Substitutions in an antibody Fv against a DUF302 domain-containing protein

The target was a DUF302 domain-containing protein from Burkholderiales.

Target sequence: MSADSKEGTHDNGVVTVASTQGALATADKLEALIRARGLTLFARIDFSGDAARAGLAMPPSQLLVFGNPQAGTPLMQAVPTAALDLPLKVLAWEDADGRAWLSYNAPDYLRARHGLDAGFMKPLSGVVALVEAALKAS

Starting VH and VL, each numbered sequentially: VH: EVKLQESGAELVKPGASVKLSCKASGYTFTDYAIDWVKQRPGQGLEWIGNIDPGNGNTNYNEKFKNKATLTVDTSSSTAYMQLSSLTSDDSAVYYCARSPAYSRPRIHDVMEFWGQGTSVTVSS VL: DIVMTQSQKFMSTSVGDRVSITCKASQNVKWSVSWYQQKPGKSPKPLIYWISIRLTGVPDRFTGSRSGTDFTLTISNVQSEDLADYFCEQSYRGRYTFGAGTKLELK

In silico complex, binder last:
């Protein structure tokens, strides 16, 4: 049994995996993958840049909000409050040592939180494939 | 409630060895590192090393690599430090403390919880 | 290993004063700097991590800051319970180094 970063899910439903690139480079790669796959990038939020504008400092942290309305709309029709956690999102961030990580809400967590039918697991799982692709060498 | 309970005071002779213990409770033992810290009377804090109970990995301060040996027993959630070839310079209070494991994101990158300390006196 | 230098061993102060305790890292340690308070006969208590983030229960009169590799713990409106030893600490890549400490004394 390996003790490295495979225990990246907490009781709060957050999955965290290591990246081999810095947070900015990881976020850039994620954005390129989102666009190459025909997904919509709804927002890219630069939390550390926002902090700097407010006179505060934090390590690099960028949130990418993405999706496909054809996949997401049926979820919101079934359970309107699921929109609190949609579109899907992924965080590229650096820890205290400057090591980069990717974090996202586990699909099972989102499904359970919103009482969504098992048939919605596929659209909720889109973030997993995206993250796996971002971690591959190019 | 996170708690680190250290073993009792030790009075030992020069040249002997001593094994100190640190029993952890209130959290998943294998999720965090255990650090050991030396403090001589009236002196500052010296990091000795740490051990990750999840994979057994250790890091030692170079000053202590031939003095201290860190081990864990995951079944009892207990970390151990053995000090060998004791001299009067080893007379100190020894603390255990919990820190984030290096294999995980360093979010709360601090020794947040400390034991009460174990006094070791090396006397002939 | 990385050296954390606290050049002042002692600092004298009065209740109500503002004091700054400094610490210099021998290299870039990213965000991995913490401050600890220790009173006689007690275990060290963390005050600040990530340079400037207070742990729960630490009064807001304690602030941490950075300029390059120089780190500062500032105590505004010093109270008698703040008289203690203060240690900076780096934890870059899971290896720890403490400064030698600064004792804050009442004038």
């Amino acid at each position: 049994m390996s003790a490295d970063s495979k225990e990246g899910t907490h009781d709060n439903g957050v999955v965290t995996v290591a990246s081999t690139q810095g947070a900015l480079a990881t976020a850039d790669k994620l954005e390129a993958l989102i666009r190459a796959r025909g997904l919509t990038l709804f927002a890219r939020i630069d939390f550390s840049g926002d902090a700097a504008r407010a006179g505060l400092a934090m390590p690099p942290s960028q949130l990418l909000v993405f999706g496909n309305p054809q996949a997401g709309t049926p979820l919101m029709q079934a359970v309107p409050t699921a929109a609190l956690d949609l579109p899907l999102k992924v965080l590229a961030w650096e820890d205290a040592d400057g090591r980069a990580w990717l974090s996202y809400n586990a699909p099972d967590y989102l499904r359970a939180r919103h009482g969504l039918d098992a048939g919605f697991m596929k659209p909720l799982s889109g973030v997993v494939a995206l993250v796996e692709a971002a971690l591959k060498a190019s | 409630e996170v708690k680190l309970q250290e073993s009792g005071a030790e009075l030992v002779k020069p040249g002997a060895s001593v094994k100190l213990s640190c029993k952890a409770s209130g959290y998943t033992f294998t999720d965090y590192a255990i650090d050991w810290v030396k403090q001589r009377p009236g002196q500052g804090l010296e990091w000795i090393g740490n051990i990750d109970p999840g994979n057994g990995n250790t890091n030692y301060n170079e000053k202590f690599k031939n003095k201290a040996t860190l081990t864990v027993d995951t079944s009892s959630s207990t970390a151990y430090m053995q000090l060998s070839s004791l001299t009067s310079d080893d007379s100190a209070v020894y603390y255990c403390a919990r820190s984030p494991a290096y294999s995980r994101p360093r979010i709360h990158d601090v020794m947040e919880f400390w034991g009460q300390g174990t006094s070791v006196t090396v006397s002939s | 290993d990385i050296v954390m230098t606290q050049s002042q061993k002692f600092m004298s102060t009065s209740v109500g004063d503002r004091v700054s305790i400094t610490c210099k890292a021998s290299q870039n340690v990213k965000w991995s700097v913490s401050w600890y308070q220790q009173k006689p006969g007690k275990s060290p208590k963390p005050l600040i991590y990530w340079i400037s983030i207070r742990l729960t229960g630490v009064p807001d009169r304690f602030t941490g800051s950075r300029s390059g590799t120089d780190f500062t713990l500032t105590i505004s409106n010093v109270q008698s319970e703040d008289l203690a030893d203060y240690f900076c600490e780096q934890s870059y890549r899971g290896r720890y180094t403490f400064g030698a400490g600064t004792k804050l004394e009442l004038k």

All structures and binding outcomes here were computed, not measured, and rest on a model's scoring of the interface.

The first variant, VL Lys30Gly with VL Tyr92Leu, was far inferior to the starting design by the score. Both original side chains had packed against the target's Asp97, and without them no reliable binding pose emerged. Removing a positive charge and an aromatic ring probably left that acidic loop residue poorly enclosed.

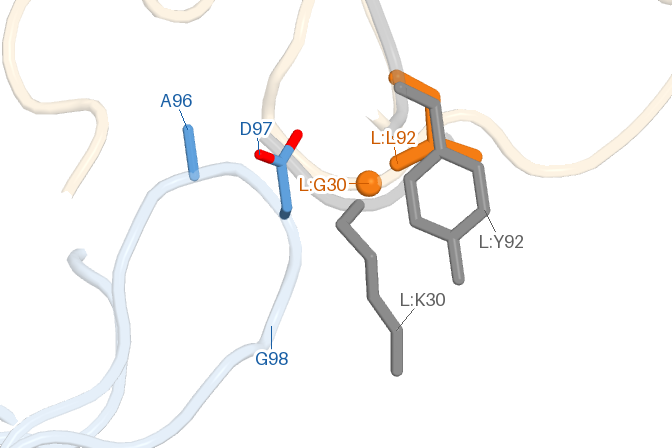
VL Tyr92Leu and Lys30Gly near target Ala96, Asp97 and Gly98, with old side chains gray, new ones orange and target residues blue. In every panel, a dashed line is a polar contact in that particular model; the discussion ignores those that don't recur across predictions.

With VH Gly54Asp and VH Arg106Tyr, predicted affinity was lower. Arg106, in CDR-H3, had hydrogen-bonded through its backbone to target Asp95 and Ala96, packed against Asp95 and Asp97, and formed a salt bridge with Asp97. Tyrosine held none of these contacts, and VH Ile107 left target Trp93. Asp54 gained a salt bridge to target Lys6 and VH Pro105 reached target Thr16, apparently too little compensation.

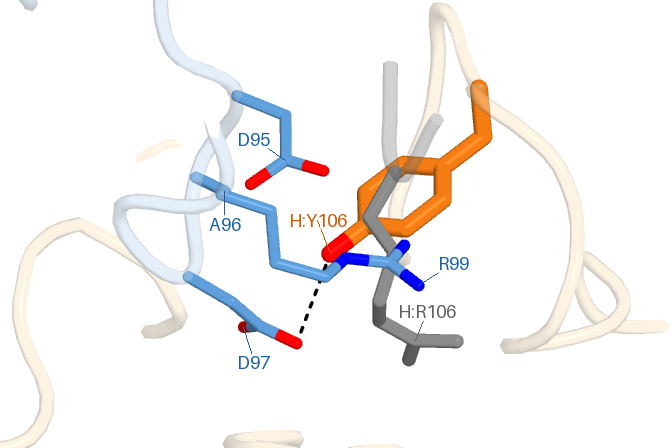
VH Arg106Tyr beside target Asp95, Ala96, Asp97 and Arg99.

Pairing VH Arg106Tyr with VL Lys30Ile was predicted to be severely damaging. The model could not place the Fv with confidence. Two positive side chains had been taken from around target Asp97, which plausibly cost more than losing one.

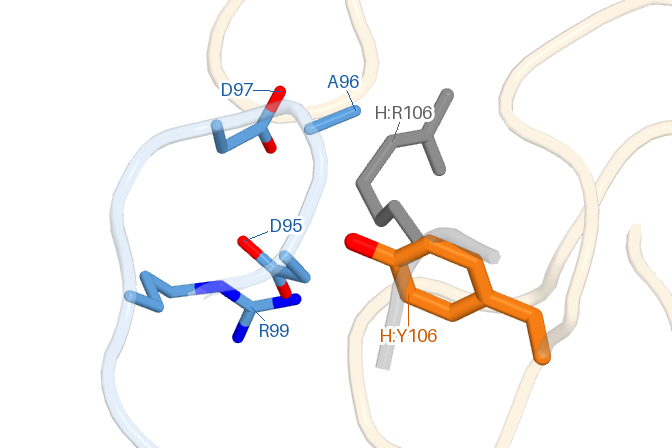
VH Arg106Tyr, laid onto the earlier design's pose, near target Asp95, Ala96, Asp97 and Arg99.

VH Pro105Met with VL Ser91Thr gave much lower predicted affinity and no dependable pose. Pro105 had rested against Trp93 and Trp101 on the target's strands, whereas Ser91 only grazed Asp97. Proline stacks well on aromatic rings and restrains its own loop, so its loss was the likelier cause, though the pairing left that open.

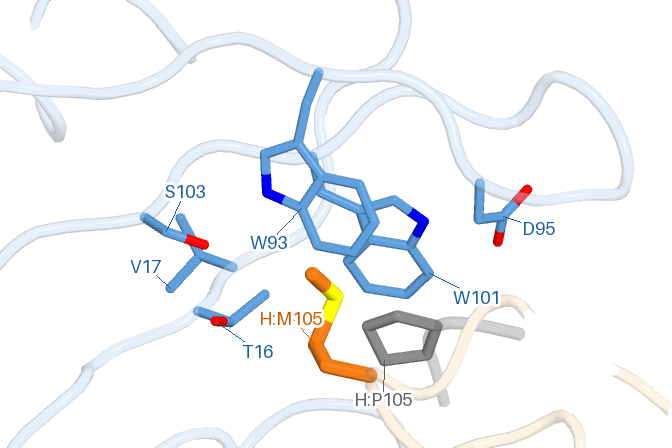
VH Pro105Met, superimposed on the earlier design's pose, near target Thr16, Trp93, Asp95 and Trp101.

The variant carrying VH His108Arg and VL Ser32Ala was superior by the score and became the working design. Ser32 had hydrogen-bonded to target Asp97 and the backbone of Ala96, while alanine merely brushed them. Neither histidine nor arginine at VH 108 made a steady contact, so the contacts did not explain the gain. Extra positive charge near an acidic loop may have helped.

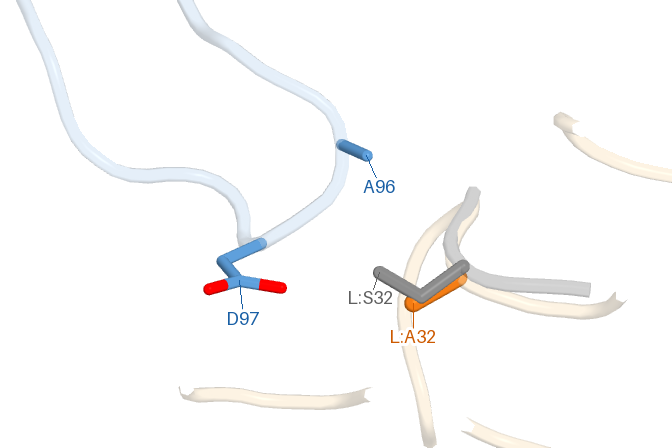
VL Ser32Ala next to target Ala96 and Asp97.

VL Ala32Trp with VL Tyr92Ser was predicted to be highly damaging, and the pose became uncertain. Tryptophan probably crowded the space where alanine had just reached target Ala96 and Asp97, while serine removed the ring that had packed on Asp97.

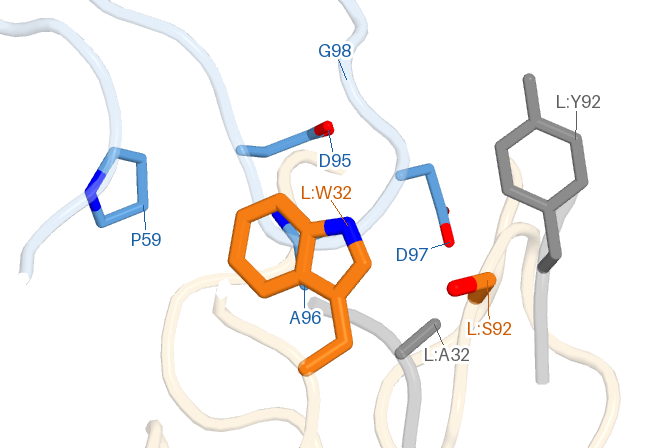
VL Ala32Trp and Tyr92Ser around target Pro59 and the Asp95 to Gly98 stretch.

Predicted affinity was also far lower for VH Arg106Lys with VL Ala32Arg. Arg32 packed on target Ala96 and Asp97 and formed a salt bridge with the latter. But Lys106, despite keeping the charge, lost arginine's hold on target Asp95, Ala96 and Asp97. VH Ile107 also parted from target Trp93, and VL Trp50 from Asp95. Either lysine could not stand in for arginine, or the long side chain at VL 32 displaced CDR-H3.

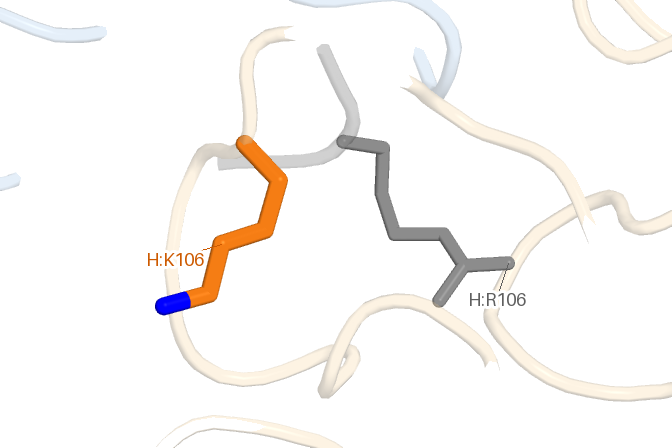
VH Arg106Lys, with the old binder laid onto the new pose and no target residue close enough to draw.

VH Pro105Arg with VL Trp31Phe was far inferior by the score. Trp31 had spread across target Ala57, Met58, Pro59 and Ala96, with a backbone hydrogen bond to Ala96. Shrinking that ring while removing the proline from target Trp93 and Trp101 presumably weakened both nonpolar patches, and no convincing pose remained.

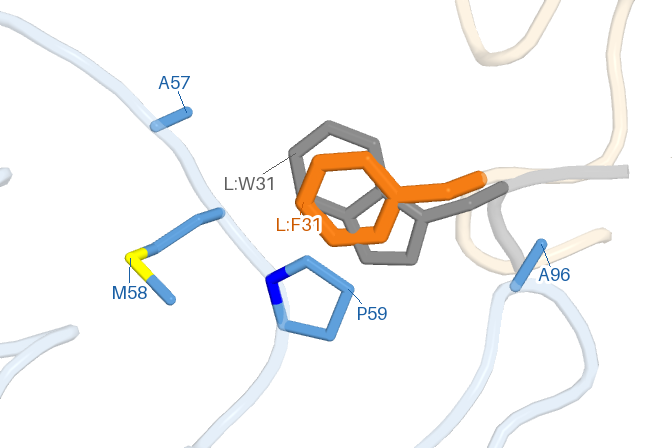
VL Trp31Phe beside target Ala57, Met58, Pro59 and Ala96.

Changing neighbours in CDR-H3, VH Pro105Ile and Arg106Ser, was predicted to be very damaging. Again the Fv had no reliable placement. Isoleucine is nonpolar but lacks proline's backbone constraint, and serine has neither the reach nor the charge that arginine had brought to target Asp95 and Asp97.

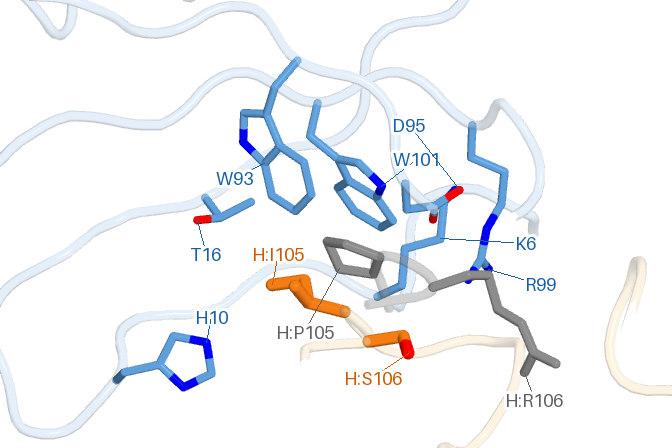
VH Pro105Ile and Arg106Ser near target Trp93, Asp95, Arg99 and Trp101.

For VL Trp31Tyr with VL Ser91Tyr, predicted affinity was lower. Tyr31 kept tryptophan's contacts with target Ala57, Met58, Pro59 and Ala96, and Tyr91 only skimmed Ala96 and Asp97. However, VH Arg106 lost its backbone hydrogen bond to Ala96. The smaller ring at 31 or the added bulk at 91 may have altered how the target loop was seated.

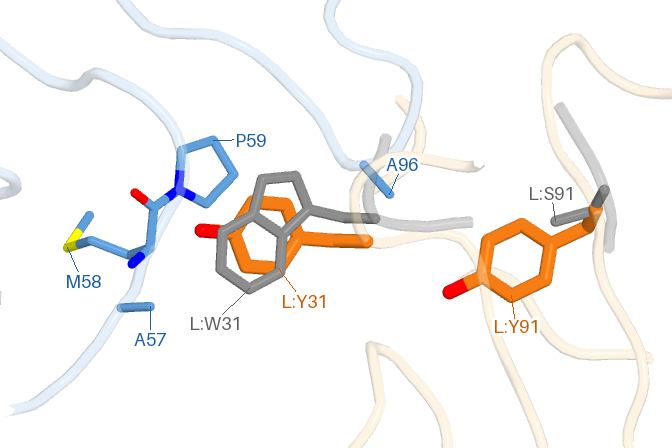
VL Trp31Tyr and Ser91Tyr with target Ala57, Met58, Pro59 and Ala96.

VH Thr28Ser with VH Ser103Asp was predicted to be tolerated, with no real change, and was not carried forward. Position 28 had no steady contact either way. Ser103 had grazed target Trp101, and aspartate also grazed Arg99 without forming a salt bridge.

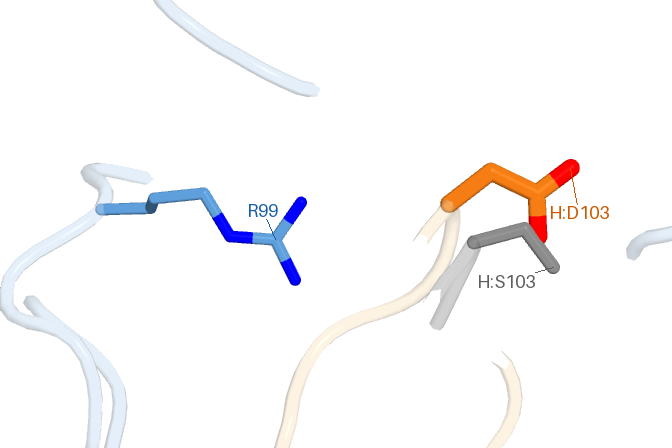
VH Ser103Asp near target Arg99.

VH Asp109Pro with VH Met111Leu was predicted to be advantageous, and this variant became the working design. Asp109 had sat close to the like charge of target Asp97, whereas proline packed on Ala96. Position 111 stayed out of steady contact. The pose shifted, and VH Arg106 stopped packing on target Asp95. Relief of repulsion, perhaps with a stiffer loop, was a reasonable explanation, although leucine could have contributed indirectly.

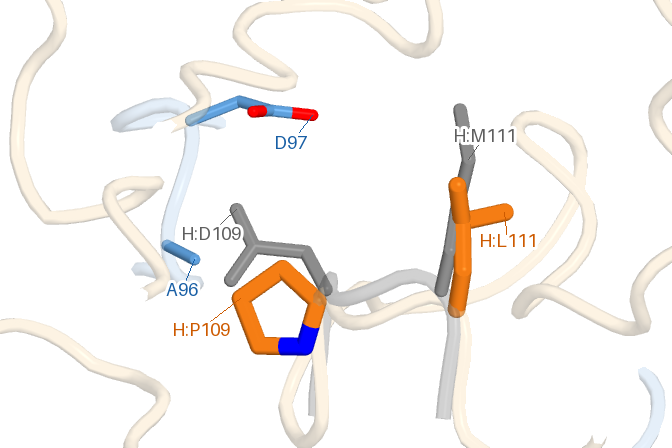
VH Asp109Pro and Met111Leu with target Ala96 and Asp97.

VL Ala32Lys with VL Tyr92Arg was far inferior to this new working design by the score, and gave no trustworthy pose. Both substitutions brought positive charge toward target Asp97, but at the cost of a small residue and a packing ring. Fit seemed to matter more here than charge.

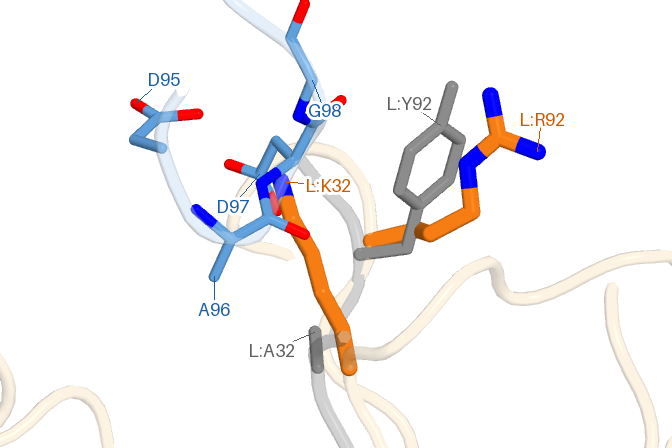
VL Ala32Lys and Tyr92Arg, overlaid on the earlier design's pose, near target Asp95 to Gly98.

Predicted affinity was much lower with VH Ser103Ile and VH Pro105Ala. Ala105 still packed on target Trp93 and Trp101, and Ile103 lightly touched Arg99 and Trp101 where serine had touched Glu7 and Trp101. Yet the pose moved and VH Arg106 no longer packed on target Asp97, suggesting that proline might shape the loop as well as supply a contact.

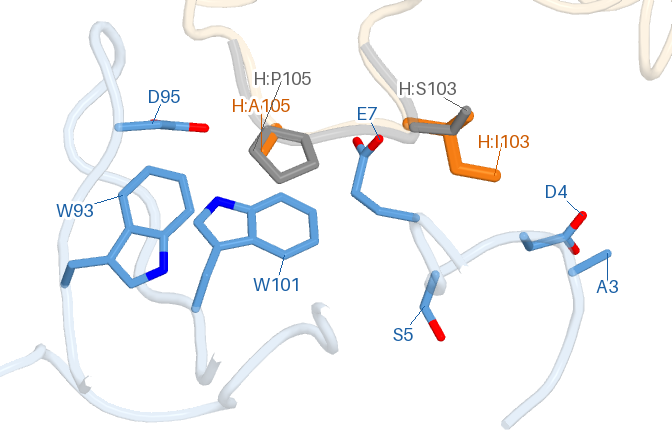
VH Pro105Ala and Ser103Ile near target Glu7, Trp93, Asp95 and Trp101.

VH Arg108Asp with VH Pro109Gln was predicted to be strongly damaging. Position 108 still made no steady contact, glutamine packed on target Ala96 as proline had, and in a shifted pose VH Arg106 regained packing on target Asp95. The contacts therefore offered little explanation. Negative charge near an acidic loop, or lost rigidity, may have been responsible.

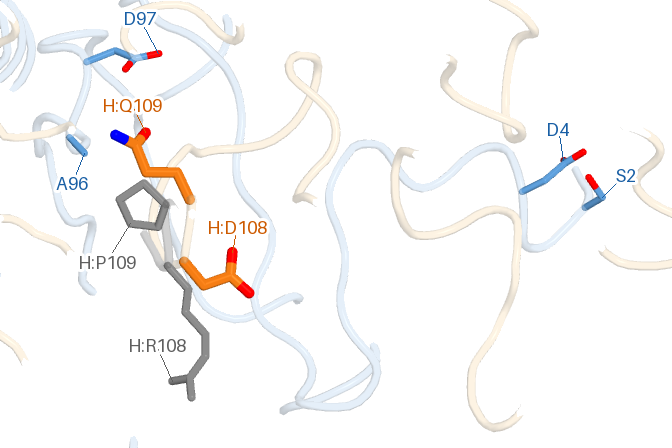
VH Pro109Gln and Arg108Asp with target Asp4, Ala96 and Asp97.

VL Ser52Thr with VL Arg95Lys was about level by the score, so the working design stood. Both were conservative substitutions at positions with no steady target contact before or after.

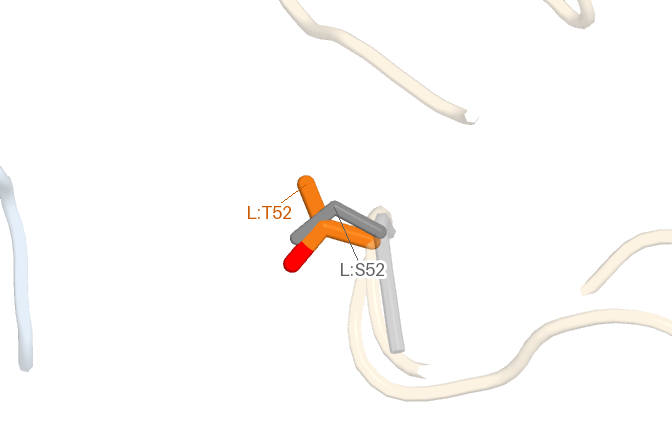
VL Ser52Thr, with no target residue near enough to be drawn.

VH Arg104Phe with VL Trp31Asp had far lower predicted affinity and no credible pose. Arg104 had hydrogen-bonded to target Arg99 through its backbone, which phenylalanine could in principle also do. Replacing the broad ring over target Ala57 to Pro59 and Ala96 with a small charged group was the more likely culprit.

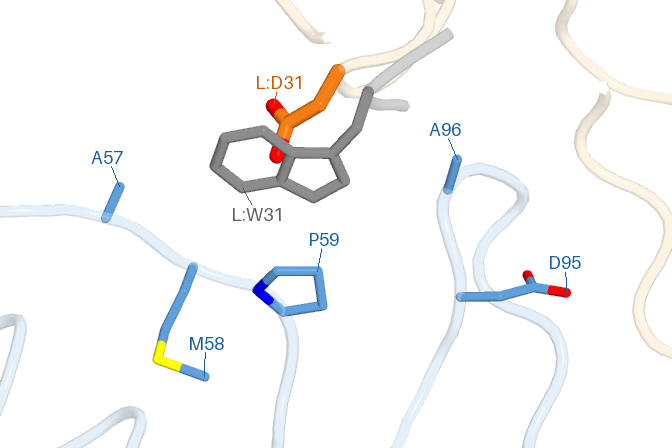
VL Trp31Asp, placed on the earlier design's pose, near target Ala57, Met58, Pro59, Asp95 and Ala96.

The best design overall carried VH His108Arg, Asp109Pro and Met111Leu with VL Ser32Ala. It was far superior to the start by the score, with a confidently predicted interface that now included a salt bridge from the unchanged VH Asp31 to target Lys6.

Final sequence: VH: EVKLQESGAELVKPGASVKLSCKASGYTFTDYAIDWVKQRPGQGLEWIGNIDPGNGNTNYNEKFKNKATLTVDTSSSTAYMQLSSLTSDDSAVYYCARSPAYSRPRIRPVLEFWGQGTSVTVSS VL: DIVMTQSQKFMSTSVGDRVSITCKASQNVKWAVSWYQQKPGKSPKPLIYWISIRLTGVPDRFTGSRSGTDFTLTISNVQSEDLADYFCEQSYRGRYTFGAGTKLELK

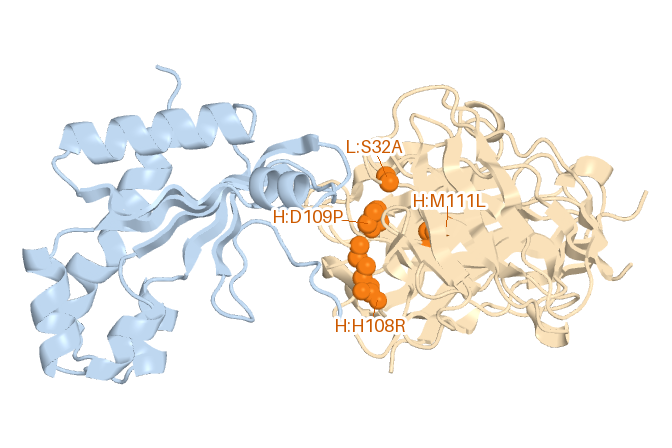
The final complex, target pale blue and binder pale orange, with side chains that differ from the start as orange spheres.

Because substitutions came in pairs, the role of any single one remained an inference. Taken together, the predictions favored enclosing the target's Asp95 to Asp97 loop with arginine at VH 106, lysine at VL 30 and tyrosine at VL 92, backed by a backbone hydrogen bond from VL Arg93. They favored proline at VH 105 against target Trp93 and Trp101, with VH Ile107 alongside, and tryptophan at VL 31 over target Ala57 to Pro59, supported by VL Trp50. Target Arg99 was held by backbone hydrogen bonds from VH Tyr102 and Arg104. Around target Ala96 and Asp97, the preference was for a small residue at VL 32, proline at VH 109 and, less certainly, arginine at VH 108. The predictions argued against acidic residues at VH 108 or 109, bulk at VL 32 even when positively charged, and trading the established CDR-H3 contacts for a new salt bridge elsewhere.